Interviewer: The target is the tellurite resistance protein from Psychromonas: MQVPQLLQNYAYLFDNGPDAVLDLACGKGQNGLYLQQHKINTIFADINEIHIDNLINQHAIKKEHCWCADFESASSADASTLSKMKLQGIIVFRYLHRPLFQYLKKAIKPGGVIIYETFTEQNKAFGRPHREAFLLKKNELKNIFSDWEIIFYFEGIKQDPDRAIAQIVCRKPNCP

The starting binder is a nanobody: EVQLVESGGGLVQAGGSLRLSCVASGITLSTRANAWYRQPPGNERDWVATIVVWFTDYADSVKGRFTVSRDNAKNTLYLQMNSLEPEDTATYYCWDQRHKIWGQGTLVTVSS

Where do they meet?

Designer: Numbering each chain sequentially, the binder's CDR2 loop covers a largely hydrophobic patch including target Ala20, Ile43, Trp67 and Met85. CDR1 pairs backbones with target Cys68, and CDR3 reaches target Asp78. All structures and outcomes here are computed, not measured.

Interviewer: Binder Asp57 forms a salt bridge with target Lys84. If we change Asp57 to Glu, which way does binding move?

Designer: Sharply downward, the prediction says. No reliable pose emerges. The charge is the same, so the extra length probably fits poorly.

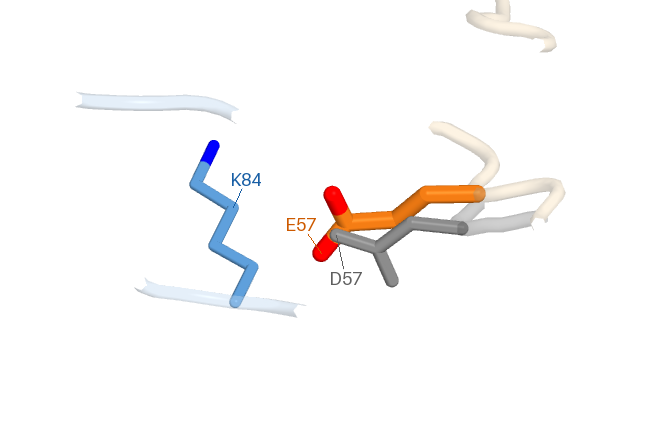
Asp57 to Glu beside target Lys84, with the old side chain gray, the new orange and target residues blue. Throughout, dashed lines are the polar contacts of just the one model drawn; the discussion ignores those that don't recur across predictions.

Interviewer: Binder Thr28 grazes target Lys63, while binder Arg98 and Lys100 lack steady partners. Is binding better with Thr28 to Gly, Arg98 to Ile and Lys100 to Ile?

Designer: No, it is predicted to be far worse. The variant cannot be placed with confidence, so contacts offer no explanation.

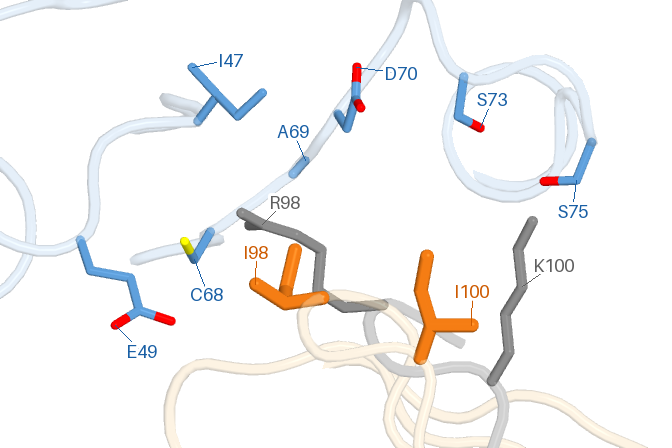
Arg98 to Ile and Lys100 to Ile, with target Glu49, Cys68 and Asp70.

Interviewer: Binder Trp54 rests against target Ala20, Asn41 and Ile43. Explain what Trp54 to Tyr does, together with Arg98 to Val.

Designer: Predicted binding is essentially unchanged. Tyr54 keeps only target Ile43, and Val98 makes glancing contacts. New packing by binder Arg32 and Gln97 may compensate. The starting design remains the parent, our best so far.

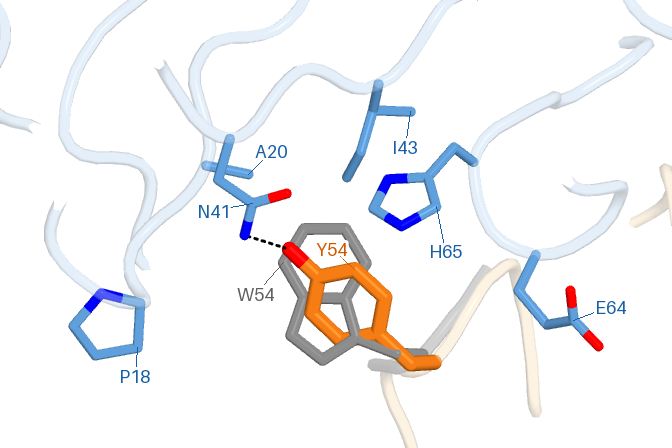
Trp54 to Tyr, with target Ala20, Asn41 and Ile43.

Interviewer: Binder Val53 touches target Ile43, Glu64, His65 and Trp67, and Gln97 hydrogen-bonds to target Asp78. Do Val53 to Tyr and Gln97 to Arg, plus Thr28 to Asp near target Lys63, weaken or strengthen the grip?

Designer: They greatly weaken the modelled grip, leaving no dependable pose. The larger side chains may crowd the interface, but no single replacement can be blamed.

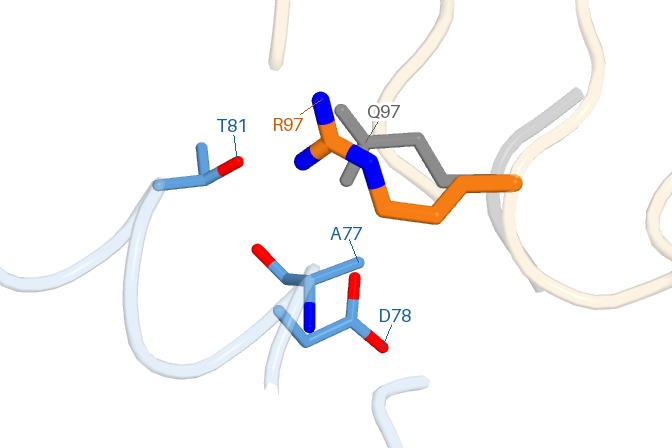
Gln97 to Arg, laid onto the parent's pose, with target Ala77, Asp78 and Thr81.

Interviewer: Binder Ser30 has no consistent contact. Compared with the parent, does Ser30 to Gly improve binding?

Designer: Yes, predicted binding improves greatly, and this becomes the parent. Gly30 only brushes target Lys63 and Cys66, while binder Trp54 gains a backbone hydrogen bond with target Glu64. Glycine's own contacts explain little; its backbone freedom may let the loop settle better.

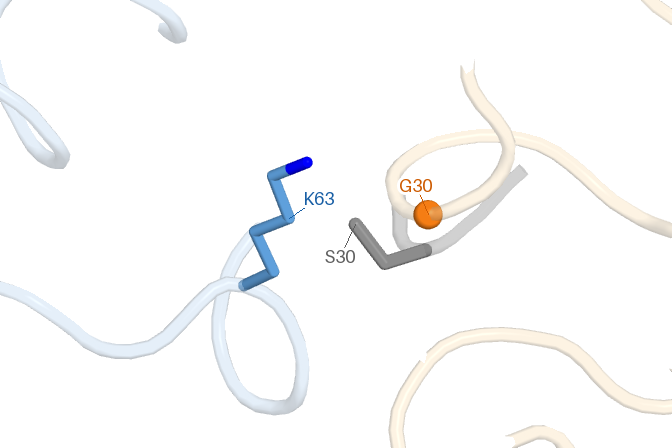
Ser30 to Gly beside target Lys63.

Interviewer: Binder Trp54 now lies against target Ala20 and Ile43, and Arg98 forms a salt bridge with target Glu49. Where would Trp54 to Phe and Arg98 to Lys move binding?

Designer: Upward, by prediction, and both carry forward. Phe54 keeps those contacts and the backbone bond, adding target His65, while Lys98 preserves the bridge. The smaller ring may fit more neatly, though either replacement could be responsible.

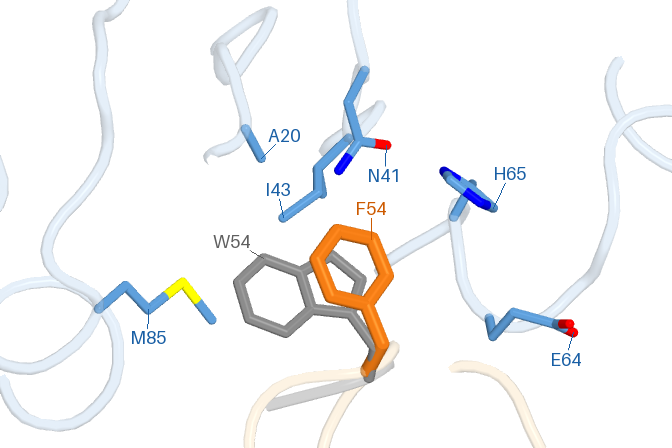
Trp54 to Phe, with target Ala20, Ile43, Glu64 and His65.

Interviewer: Binder Gln97 still hydrogen-bonds to target Asp78. Is binding better with Gln97 to Asn?

Designer: No, it is computed to be worse. Asn97 leans on target Ala77 and loses the bond. One carbon shorter, its amide probably cannot reach.

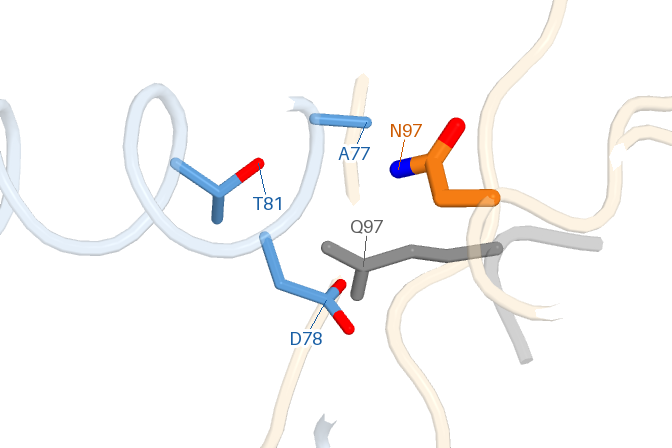
Gln97 to Asn, with the parent laid onto the new pose, near target Ala77, Asp78 and Thr81.

Interviewer: Binder Thr31 touches target Ile52 and pairs backbones with target Cys68. What does Thr31 to Arg do, with Phe54 to Tyr on the hydrophobic patch and Lys98 to Arg opposite target Glu49?

Designer: The combination impairs predicted binding. Arg31 forms a salt bridge with target Asp53 but sits near the positive target Lys63. Tyr54 leaves target Ala20 and hydrogen-bonds to target Asn41, and Arg98 keeps its bridge. Repulsion or lost packing may outweigh the new polar contacts.

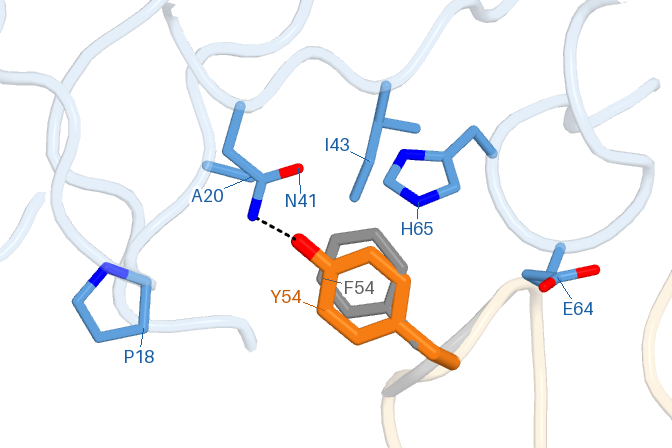
Phe54 to Tyr, with target Ala20, Asn41 and Ile43.

Interviewer: Binder Val53 contacts target Ile43 and the stretch from Glu64 through Trp67, with Phe54 alongside on the patch. Do Val53 to Ala and Phe54 to Gln improve on the parent?

Designer: No, predicted binding is on a par, so the parent stays. Both new residues touch target Ile43, and Gln54 hydrogen-bonds to target Asn41 and His65, possibly offsetting the lost packing.

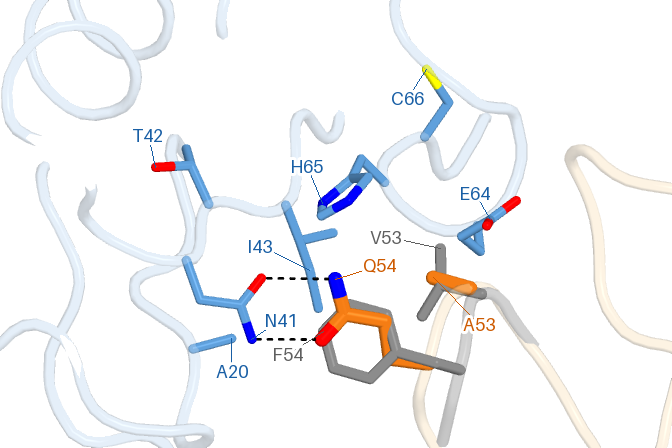
Val53 to Ala and Phe54 to Gln, with target Asn41, Ile43 and His65.

Interviewer: Binder Gly30 skims target Lys63 and Cys66, and Asp57 pairs with target Lys84. Do Gly30 to Trp and Asp57 to Glu loosen or tighten the grip?

Designer: They loosen the predicted grip severely, although Trp30 presses against target Ile52, Ile56 and Lys63, and Glu57 keeps the bridge. Binder Leu29 loses its backbone hydrogen bond to target Lys63, suggesting a displaced loop, but Glu57 is also unfavorable alone in the starting design.

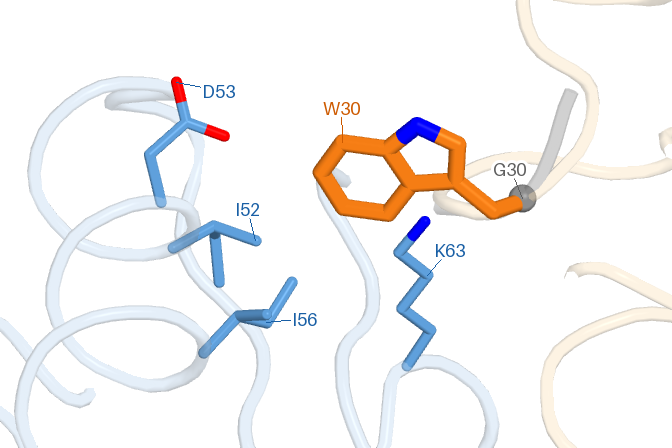
Gly30 to Trp, with target Ile52, Ile56 and Lys63.

Interviewer: Binder Arg32 forms a salt bridge with target Glu49 and touches target Cys68. Does Arg32 to Tyr, with Val53 to Phe and Phe54 to Ser on the patch, improve binding over the parent?

Designer: No, computed binding declines steeply. Tyr32 trades the bridge for a hydrogen bond. Phe53 reaches target Met85 but leaves target His65 and Cys66, and Ser54 merely grazes target Glu64. Lost packing at binder position 54 plausibly contributes.

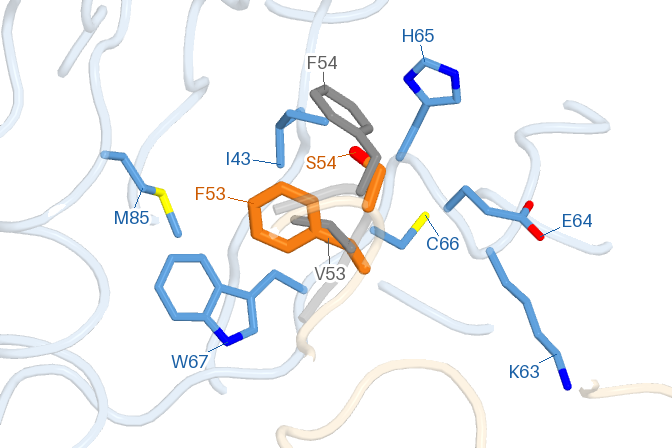
Val53 to Phe and Phe54 to Ser, with target Ile43, Glu64, Trp67 and Met85.

Interviewer: Suppose only Val53 to Asn is made, where the valine nestles among target Ile43, His65 and Trp67. Which way does binding go?

Designer: Downward, in the prediction. Asn53 retains only target Ile43 and Glu64. Alanine touches even less yet is tolerated alongside Gln54, so the cost may lie in burying an amide without hydrogen-bond partners.

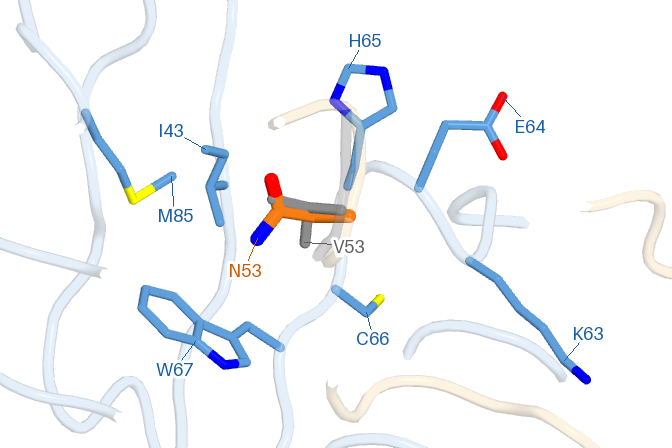
Val53 to Asn, with target Ile43, Glu64, His65 and Trp67.

Interviewer: Binder Val52 sits against target Trp67. Is binding better with Val52 to Phe?

Designer: No, it is predicted to be much worse, with no trustworthy pose. There is probably too little room for the ring.

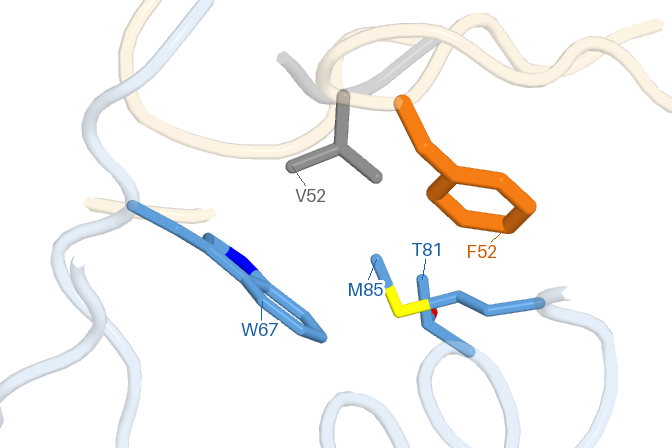
Val52 to Phe, with target Trp67, Thr81 and Met85.

Interviewer: Explain what Val53 to Leu and Phe54 to Gly do, where both binder residues touch target Ile43 and His65.

Designer: They badly impair modelled binding. Leu53 keeps all the valine's partners, but Gly54 makes no lasting contact. The missing side chain is the likelier cause, though it is not isolated here.

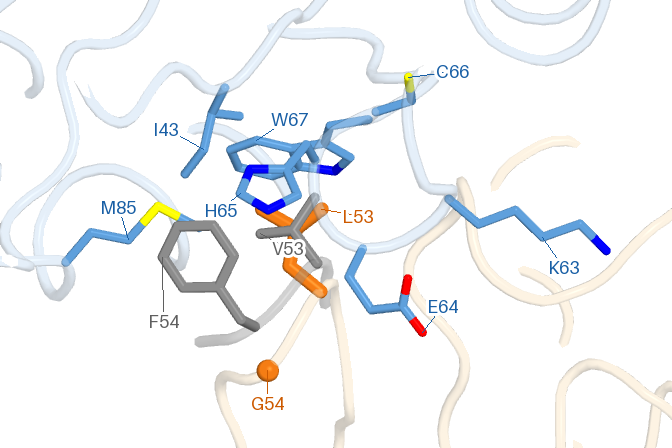
Val53 to Leu and Phe54 to Gly, with target Ile43, His65 and Trp67.

Interviewer: Take Gly30 to Leu near target Lys63, Val53 to Gly on the patch, and Asp57 to Glu at the bridge to target Lys84. Is the grip weaker or stronger?

Designer: Far weaker, as computed. Leu30 meets target Lys63, but Gly53 hardly touches anything and Glu57 loses the bridge. Binder Phe54 also loses target Ala20 and its backbone bond, suggesting that CDR2 as a whole sits less well.

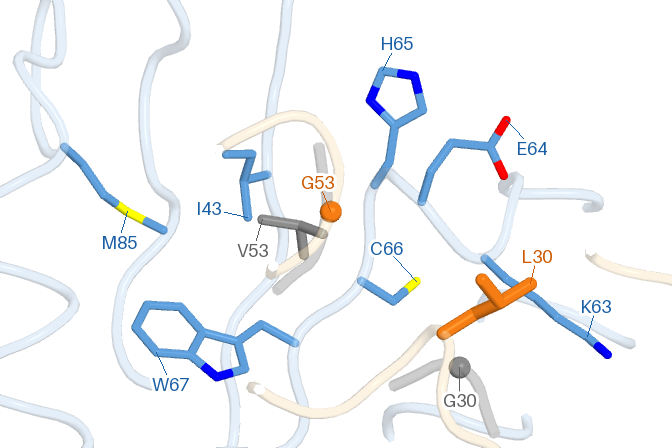
Val53 to Gly and Gly30 to Leu, with target Ile43, Lys63 and Glu64.

Interviewer: Binder Arg32 and Lys98 both form salt bridges with target Glu49, while binder His99 has no steady partner. Do Arg32 to His, Lys98 to Phe and His99 to Lys improve on the parent?

Designer: Yes, predicted binding improves, and all three are kept. His32 stays against target Cys68, Phe98 covers target Ile47, Glu49, Cys68 and Ala69, and Lys99 takes over the bridge. Together they seem to add aromatic packing while preserving charge pairing, despite losing the backbone bonds of binder Leu29 and Phe54.

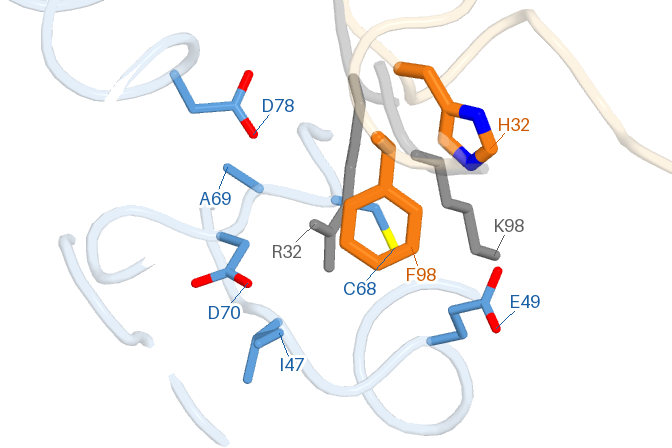
Lys98 to Phe and Arg32 to His, with the parent laid onto the new pose, near target Ile47, Glu49 and Cys68.

Interviewer: Which design is best overall?

Designer: That last variant, predicted to bind far better than the start, with a confidently modelled interface. It carries Gly30, His32, Phe54, Phe98 and Lys99: EVQLVESGGGLVQAGGSLRLSCVASGITLGTHANAWYRQPPGNERDWVATIVVFFTDYADSVKGRFTVSRDNAKNTLYLQMNSLEPEDTATYYCWDQFKKIWGQGTLVTVSS

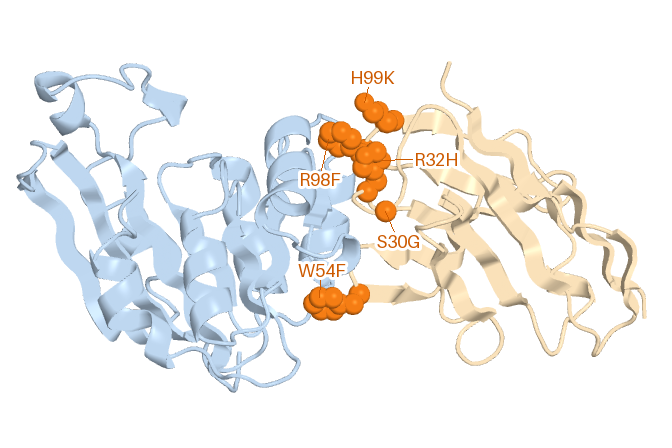
The final complex, target pale blue and binder pale orange, with side chains that differ from the start as orange spheres.

Interviewer: What does this target want from a binder?

Designer: The predictions favor a hydrophobic CDR2: compact valines at 52 and 53, Phe54 on target Ala20, Ile43 and His65, and Phe55 on target Lys84 and Met85. Position 54 also accepts glutamine, at least alongside Ala53. In CDR1 they favor glycine at 30, beside the backbone pairing of Thr31 with target Cys68.

Polar side chains appear to need a particular length: Asp57 for target Lys84, and Gln97 for target Asp78. Around target Glu49, the binder's His32, aromatic Phe98 and positive Lys99 are favored as a set.

The predictions argue against Phe52, Asn53, Glu57 and Asn97 in the binder. Bulk at 30 and tiny side chains at 54 also look best avoided, though that evidence comes only from combined replacements.